User: How does this antibody Fv sit on its target, a nucleotidyltransferase from Methanomassiliicoccales?

Target: MNEYCQRIAFTMHRFGNDFDSFNKDYDYRSSVLFNLQQIGENAKLIRLWLSENSTYDWNPVCSFRDFIAHNYARVENKVIWKILIDDFPLMMNEVIRLKSL

Starting design: VH: QVHLVQSGSELKKPGASVKVSCKASGYTRTNYYIKWVRQAPGQGLEWMGWINTDTGQPAYAQGFTGRFVFSLDTSVDTAFLEISSLKTEDTGIYYCATPQRVKDKKGKTIVVPGAVWGRGTLVTVSS VL: QSVLTQPPSASGTPGQSVNISCSGSSSYARYYDIYWYQQLPGTAPKLLIYRNNNRPSGVPDRFSGSKSDTSASLAISGLRSEDEADYYCATSGTLGTRMLFGGGTKLTVL

Predicted structure:
């Protein structure tokens, strides 16, 4: 999970930490969405370990993969951007904490 | 299991500061998050943010990034909410809440967020 | 800007059933886990339902939750006068980082 979080942070640094850059560039959006899906898939695989080592609510993270898959063609870029700015940093902090265990 | 014990009511004047405490007891070693929730008189519940009790890192909801500070004293398993430059609109009940681990129908451990609540601390700000 | 919308009030008579709705404002609500809280007058909120339809130990089975698409419902069967309270739906959001409440529903038992 940490690797995919780092790839998102790198992508945002490379392409621009602003909505206009995200909205204009398909490669930027595709990279972010792929890495978010991988985080969800990895969370599903280690779900029991997460429940024993974390009190962060991972269930929505697991479900977010299915959200992306269902809505890929019609995903509102503004909504994904808000998740990246408001929610992703907090999830990444928990991933970092879990790695140090 | 886990119990949250909050400090008593506070009466303050505008411009003062207040520090509300939330002491965790029971099996608290694996509860890594304390959430803070505000309820103004006659109003609904409003999430303020949380603090990670392992790292001490806070996260604040929109609208709570200024005068509101979350902190910890891990030596006594206590989280704090400090509000500076109090305004009359800060009057309300301040709750802390934390997740709980439970067994589901299949005996599998799951995490239920917002499962345990303190009784709340009334903060009254009047001139 | 509320992510979850509840009716401000509901009512019923003792012995009846009542449903309290919780509507998500976006397609993301399809993937929310919905939690329900009861707040009796002058008390802290108490968890009634977690992950859409699960009851914690100690919650009577006359309380039940359901979710279809972007809408959730709390059902209270065999309504009692002590069920008169405020009821909140909530979600941890899309990535589990939040604690977003509906506006609350005041249930009156007539």
């Amino acid at each position: 999970m940490n690797e995919y979080c780092q790839r998102i942070a790198f992508t945002m640094h490379r392409f621009g930490n602003d909505f206009d850059s995200f909205n204009k560039d398909y490669d930027y959006r595709s990279s972010v969405l792929f890495n978010l899906q991988q985080i969800g898939e990895n969370a599903k695989l280690i779900r029991l370990w997460l429940s024993e080592n974390s009190t962060y609510d991972w269930n929505p993270v697991c479900s977010f993969r299915d959200f992306i898959a269902h809505n890929y063609a019609r995903v509102e870029n503004k909504v994904i951007w808000k998740i990246l700015i408001d929610d992703f940093p907090l999830m990444m902090n928990e991933v970092i904490r879990l790695k140090s265990l | 299991q886990v119990h949250l014990v909050q400090s008593g009511s506070e009466l303050k004047k505008p411009g003062a500061s207040v520090k509300v405490s939330c002491k965790a007891s029971g099996y608290t070693r694996t509860n890594y998050y304390i959430k803070w929730v505000r309820q103004a008189p006659g109003q609904g519940l409003e999430w303020m943010g949380w603090i990670n009790t392992d790292t001490g890192q806070p996260a604040y909801a929109q609208g709570f990034t200024g005068r509101f500070v979350f902190s910890l004293d891990t030596s006594v398993d206590t989280a704090f909410l400090e509000i500076s430059s109090l305004k009359t609109e800060d009057t309300g009940i301040y709750y802390c809440a934390t997740p709980q681990r439970v067994k589901d129908k299949k005996g599998k451990t799951i995490v239920v967020p917002g499962a345990v609540w303190g009784r709340g601390t009334l903060v009254t700000v009047s001139s | 800007q509320s992510v979850l919308t509840q009716p401000p009030s509901a009512s019923g008579t003792p012995g009846q059933s009542v449903n309290i709705s919780c509507s998500g404002s976006s397609s993301y609500a399809r993937y929310y886990d919905i939690y329900w809280y009861q707040q009796l007058p002058g008390t802290a909120p108490k968890l009634l339902i977690y992950r859409n339809n699960n009851r914690p130990s100690g919650v009577p089975d006359r309380f039940s939750g359901s979710k279809s698409d972007t809408s959730a419902s709390l059902a209270i069967s065999g309504l009692r006068s002590e069920d008169e309270a405020d009821y909140y739906c909530a979600t941890s959001g899309t990535l589990g980082t939040r604690m977003l409440f509906g506006g609350g529903t005041k249930l009156t038992v007539l």

Reply: The heavy chain covers target S51 to D57, where a helix runs into a loop, and the helical face bearing target L90, E94 and R97. The light chain hydrogen-bonds to the loop, rests against target F64, F67 and I83, and salt-bridges target D87. Numbering is sequential along each chain.

All structures and effects here are computed by comparing predicted interfaces, and none is measured. Each round is judged against the working design, the best one so far.

User: What does heavy K108→E do?

Reply: It is predicted to be neutral. The lysine has no lasting contact, whereas glutamate salt-bridges target R47 and leans on L48. These new contacts bring no clear gain, so the starting design stays.

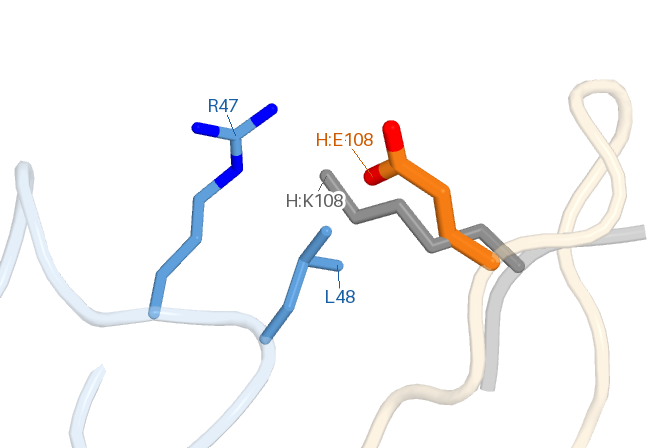
Heavy K108→E beside target R47 and L48, with the old side chain gray, the new one orange and target residues blue. Each close-up shows one of several predicted models, with close polar atoms joined by dashes; the description keeps to bonds found in a majority of the models.

User: And light T94→E?

Reply: Predicted affinity is about unchanged. Threonine lies against target F64 and I83, while glutamate keeps only I83 and brings its negative charge near target D87. The replacement is not adopted.

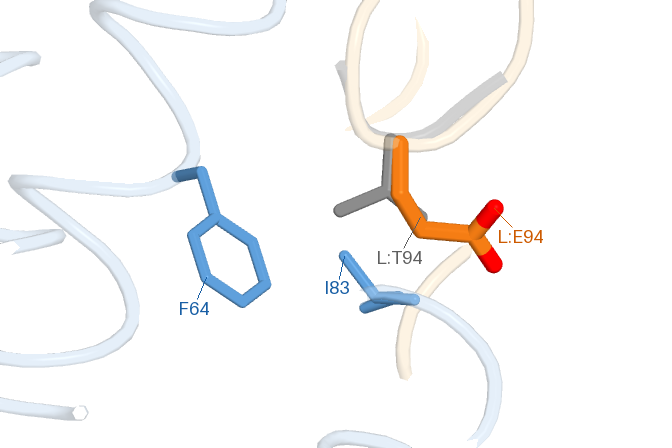
Light T94→E with target F64 and I83.

User: What about heavy T30→P/Q100→R with light Y28→I?

Reply: The set is predicted to be neutral and is left out. Light I28 retains target F67 but gives up V79, suggesting that this contact is dispensable. Heavy P30 loses a faint contact with target T55, and heavy position 100 engages nothing either way.

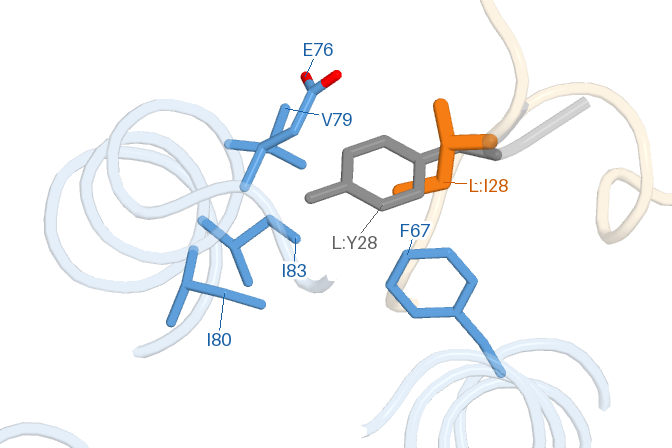
Light Y28→I with target F67, V79 and nearby residues.

User: What if heavy K108→E and light T94→E are combined?

Reply: Together they are predicted to be beneficial, and both enter the working design. Heavy E108 again reaches target R47 and L48, while light E94 now holds both target F64 and I83, despite the nearby D87. Retaining F64 may help, but the contacts do not fully explain why only the pair gains.

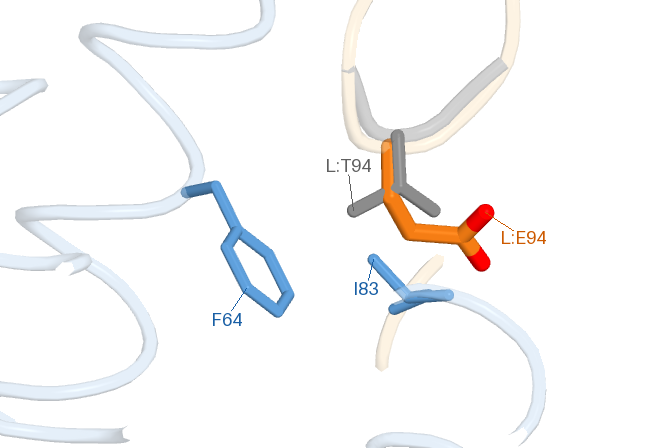
Light T94→E beside target F64 and I83.

User: How does heavy N52→R/I110→V fare?

Reply: Predicted affinity increases, and both are kept. Heavy N52 only grazes target E94 and R97, whereas arginine salt-bridges E94, albeit near the positive R97. Heavy V110 loses a marginal contact with target S51. Elsewhere, light R51 gains a salt bridge to target D57, and some heavy-chain packing on target E94 and R97 disappears. The new charge pairs plausibly outweigh those losses, though neither replacement is isolated.

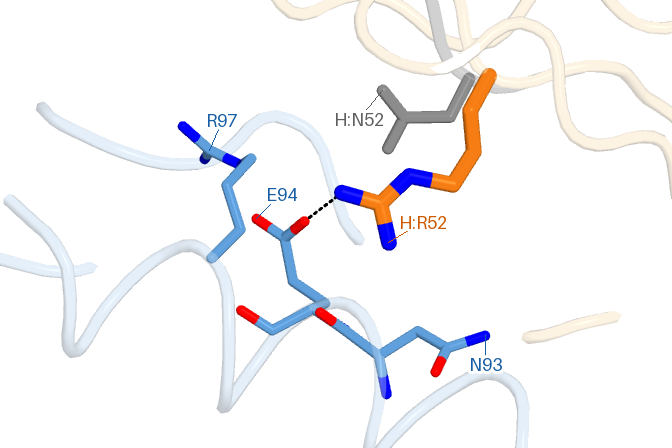
Heavy N52→R with target N93, E94 and R97.

User: What happens with heavy T30→P/Q100→V and light N54→Y?

Reply: This variant is predicted to bind worse and is dropped. None of these positions holds the target before or after, so the effect appears indirect: heavy Y32 stops packing against target T55, and light R51 loses its bridge to target D57.

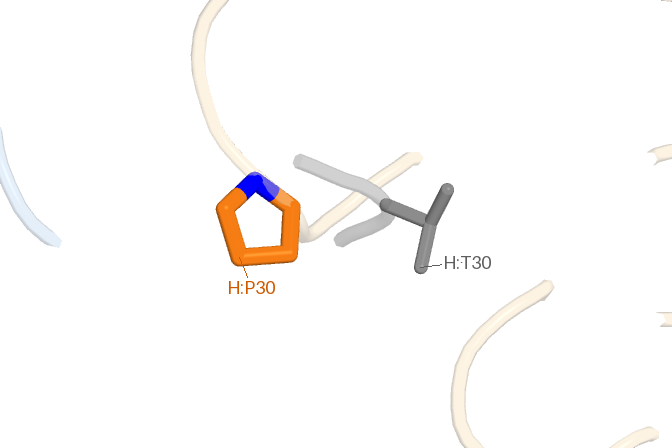
Heavy T30→P, with no target residue close enough to draw.

User: And heavy G107→K with light G93→N?

Reply: Predicted affinity decreases sharply, so the pair is set aside. Heavy G107 has no stable contact, and light G93 only brushes target P60. The variant cannot be placed reliably. Glycine permits backbone shapes that other residues resist, so either loop might be disturbed.

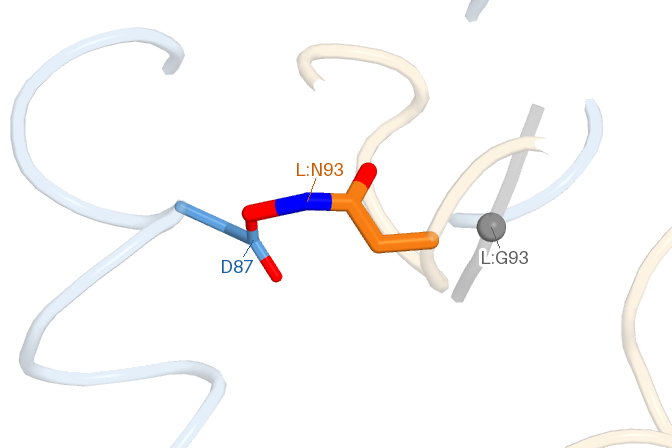
Light G93→N with target D87.

User: What does heavy R52→N/P99→S do?

Reply: It is predicted to be deleterious and is not kept. Heavy S99 preserves proline's packing against target T55 and adds a hydrogen bond to its backbone, but heavy N52 forfeits the salt bridge to target E94. That loss is a likely cause, although serine could also loosen CDR-H3.

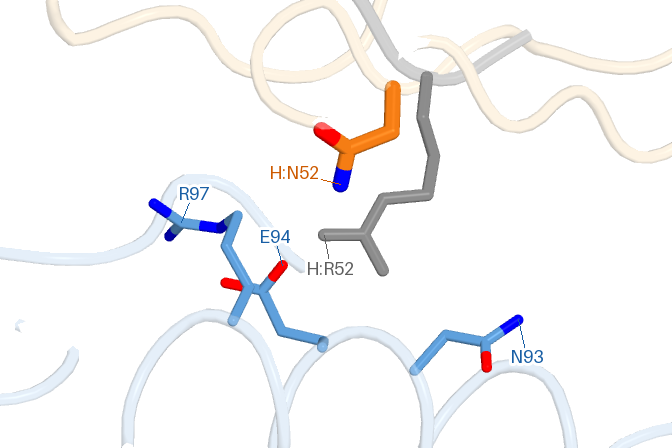
Heavy R52→N with target N93, E94 and R97.

User: How about heavy V111→L?

Reply: The design is predicted to bind far worse, so valine stays. It nestles against target S51 and T55, while the leucine variant has no trustworthy pose. The site may lack room for a longer side chain, or the loop may depend on valine's branching near the backbone.

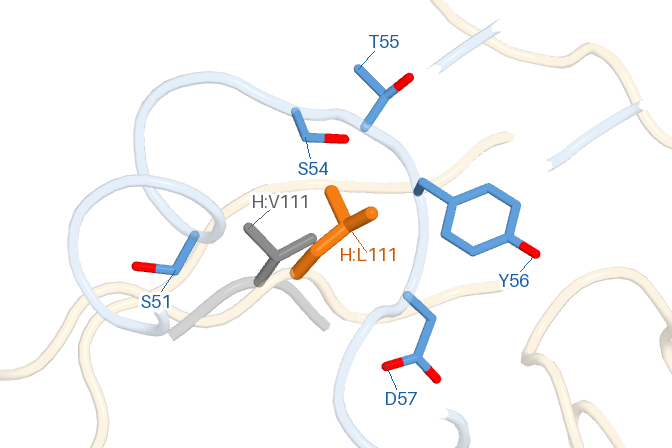
Heavy V111→L with target S51 and S54 to D57.

User: What comes of heavy Y33→P with light E94→P?

Reply: Predicted affinity falls steeply, and neither is retained. Heavy Y33 lies against target T55 and Y56 and hydrogen-bonds to target E94, whereas proline scarcely reaches T55. Light P94 keeps target I83 but loses F64. Both lost packing and proline's backbone constraints could contribute.

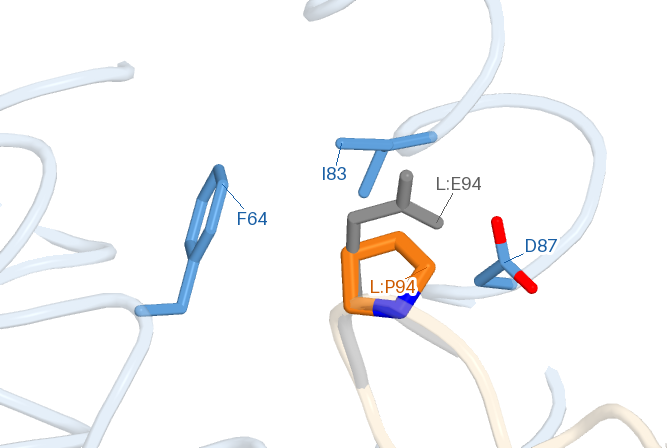
Light E94→P with target F64, I83 and D87.

User: And light L95→I/G96→A?

Reply: This pair is predicted to be strongly deleterious and is discarded. Light L95 makes a backbone hydrogen bond to target Y56 and fits among V61, F64, I83, D87 and F88. Light G96 skims target Y56, D57 and P60. Altered branching or an added methyl might spoil this fit, but there is no dependable pose to confirm it.

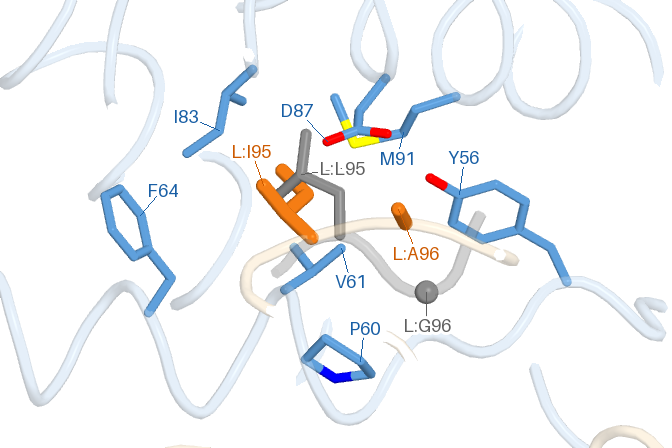
Light L95→I/G96→A with target Y56, P60, I83, D87 and their neighbors.

User: What about heavy T30→P/G114→L with light Y32→I?

Reply: The variant is predicted to bind better and becomes the working design. Of these previously unengaged positions, only heavy P30 now even grazes the target, at T55. Nearby, heavy R29 gains a salt bridge and hydrogen bond to target E52, and heavy Y32 hydrogen-bonds to target R97, while some contacts with target T55 and E94 vanish. CDR-H1 may be resettling, but proline cannot take the credit, since it also appears in neutral and deleterious sets.

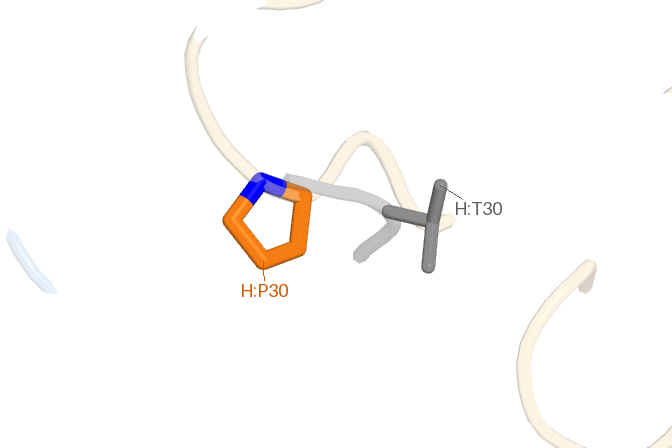
Heavy T30→P, with no target residue within drawing range.

User: How does heavy R52→H/A59→F with light G93→S turn out?

Reply: Predicted affinity decreases, and the working design stands. Heavy F59 meets target L90 as alanine does, and light S93, like glycine, hardly reaches target P60. Heavy H52 loses the salt bridge to target E94, making it the likeliest cause, though heavy Y32 and W50 also lose contacts.

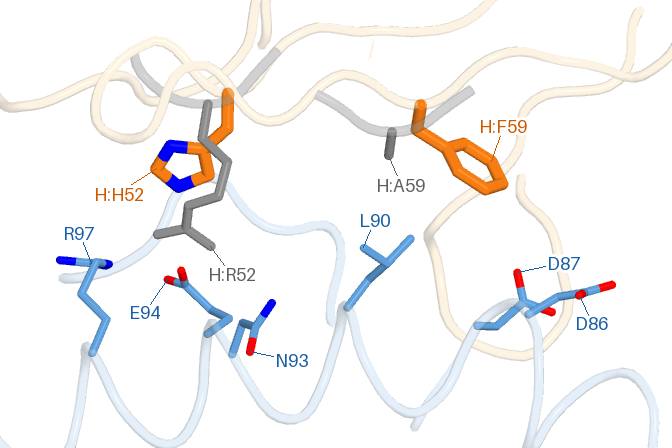
Heavy R52→H/A59→F with target L90, E94, R97 and nearby residues.

User: What does light L95→I/G96→A do in the current working design?

Reply: Again it is predicted to bind far worse and is rejected. Light I95 keeps the backbone bond to target Y56 and picks up F64, but loses leucine's contacts with V61, F88 and M91. Light A96 presses on target Y56, D57 and P60, which glycine only skims. Poorer hydrophobic fit, crowding or both could be responsible.

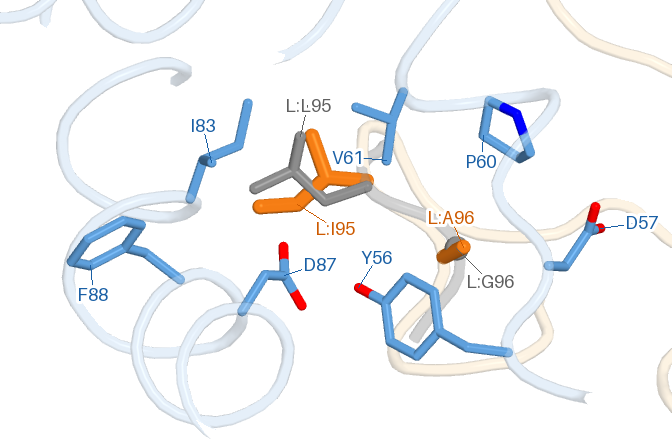
Light L95→I/G96→A with target Y56, D57, P60, V61, F88 and their neighbors.

User: And heavy R52→D with light Y31→G?

Reply: A large decrease in predicted affinity rules these out. Heavy D52 faces target E94 with a like charge in place of a salt bridge. Light G31 keeps a backbone bond to target S63 but loses tyrosine's packing against D66 and F67 and its hydrogen bond to N71. Heavy R29 also releases target E52. Either replacement could be costly.

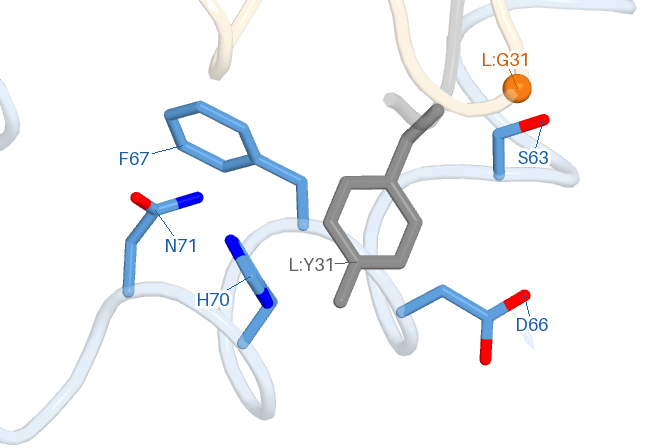
Light Y31→G with target S63, D66, F67, H70 and N71.

User: What about heavy R29→F with light R30→K?

Reply: The pair is predicted to be neutral and is not carried forward. Heavy F29 gives up arginine's bonds to target E52, and light position 30 remains unengaged. Heavy Y32 leaves target R97, while heavy Y33 regains its hydrogen bond to target E94, perhaps compensating. The bridge to target E52 seems dispensable.

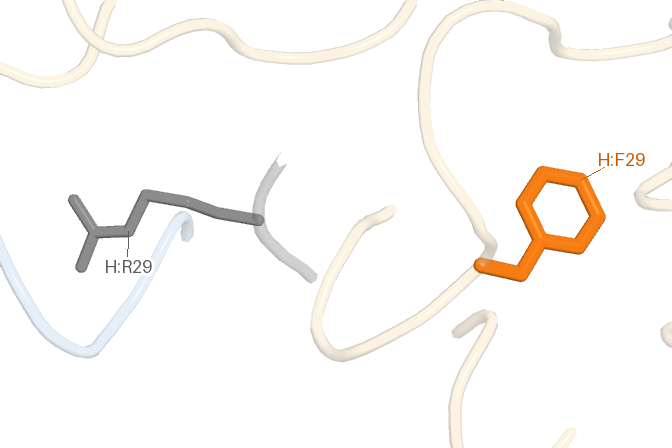
Heavy R29→F, with the old binder laid onto the new pose and no target residue close enough to draw.

User: What follows from heavy Y32→H with light R98→W?

Reply: They are predicted to be highly deleterious, and neither is kept. Heavy Y32 packs and hydrogen-bonds with target R97, and light R98 salt-bridges target D87. The variant's placement is uncertain, but tryptophan cannot supply that charge, and histidine may not match tyrosine's reach.

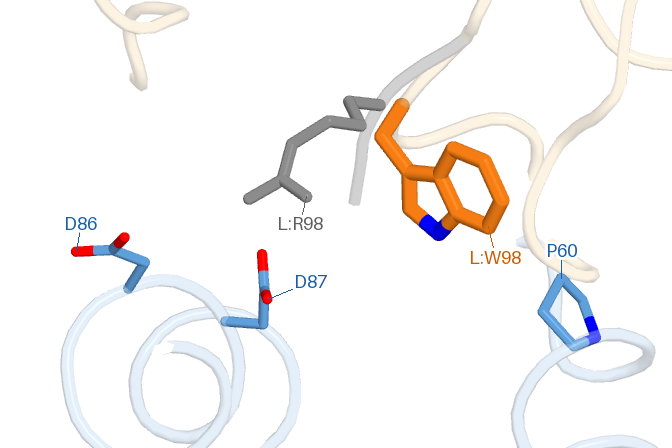
Light R98→W with target P60, D86 and D87, the variant laid onto the earlier design's pose.

User: And light G93→N alone?

Reply: It is predicted to be beneficial and joins the working design. Where glycine merely brushes target P60, asparagine hydrogen-bonds to target D87. This apparently outweighs light E94 nearing the same acid and light L95 losing target V61. The earlier drop with this replacement may therefore stem from heavy G107→K or the combination, although the background also differs.

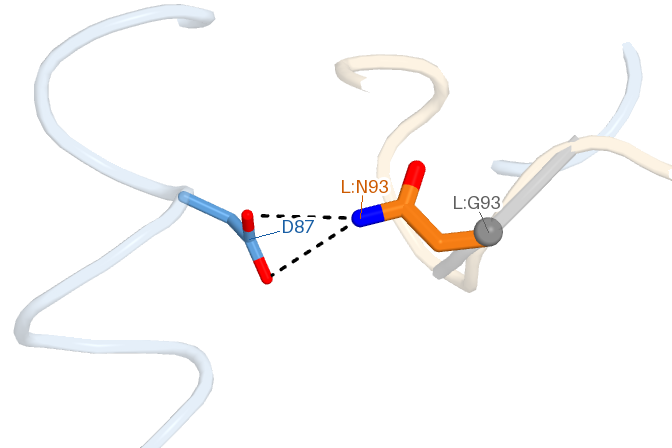
Light G93→N beside target D87.

User: Which design is best overall?

Reply: The one carrying heavy T30→P/N52→R/K108→E/I110→V/G114→L and light Y32→I/G93→N/T94→E. It is predicted to bind far better than the start, with a confidently modelled interface.

Final design: VH: QVHLVQSGSELKKPGASVKVSCKASGYTRPNYYIKWVRQAPGQGLEWMGWIRTDTGQPAYAQGFTGRFVFSLDTSVDTAFLEISSLKTEDTGIYYCATPQRVKDKKGETVVVPLAVWGRGTLVTVSS VL: QSVLTQPPSASGTPGQSVNISCSGSSSYARYIDIYWYQQLPGTAPKLLIYRNNNRPSGVPDRFSGSKSDTSASLAISGLRSEDEADYYCATSNELGTRMLFGGGTKLTVL

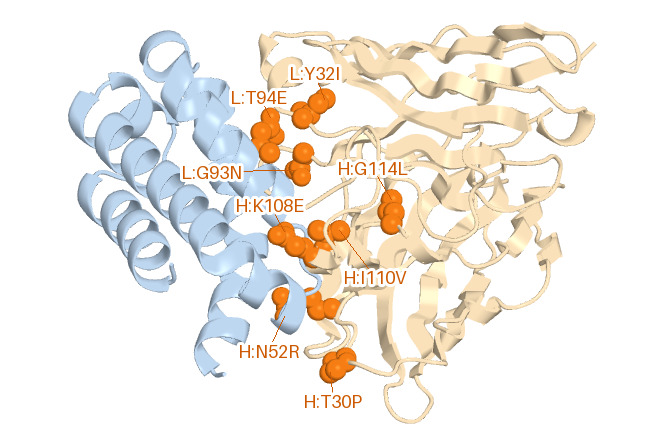
The final complex, with the target pale blue, the binder pale orange and side chains that differ from the start as orange spheres.

User: What does this target want from a binder?

Reply: The predictions favor positive or hydrogen-bonding partners for its acids: arginine at heavy 52 for target E94, and light N93, T97 and R98 around target D87. They also favor closely fitted hydrophobic residues, with valine at heavy 111 against target S51 and T55, and leucine at light 95, followed by glycine, against target I83, F88 and M91. Tyrosines at heavy 32, heavy 33 and light 31 appear worth keeping, though that evidence comes from combined replacements. Glutamates at heavy 108 and light 94 help only as a pair.

The predictions disfavor leucine at heavy 111, and combinations that remove those tyrosines or the salt bridges to target E94 and D87, or that alter light 95 and 96. Even chemically conservative replacements can be costly where the fit is close.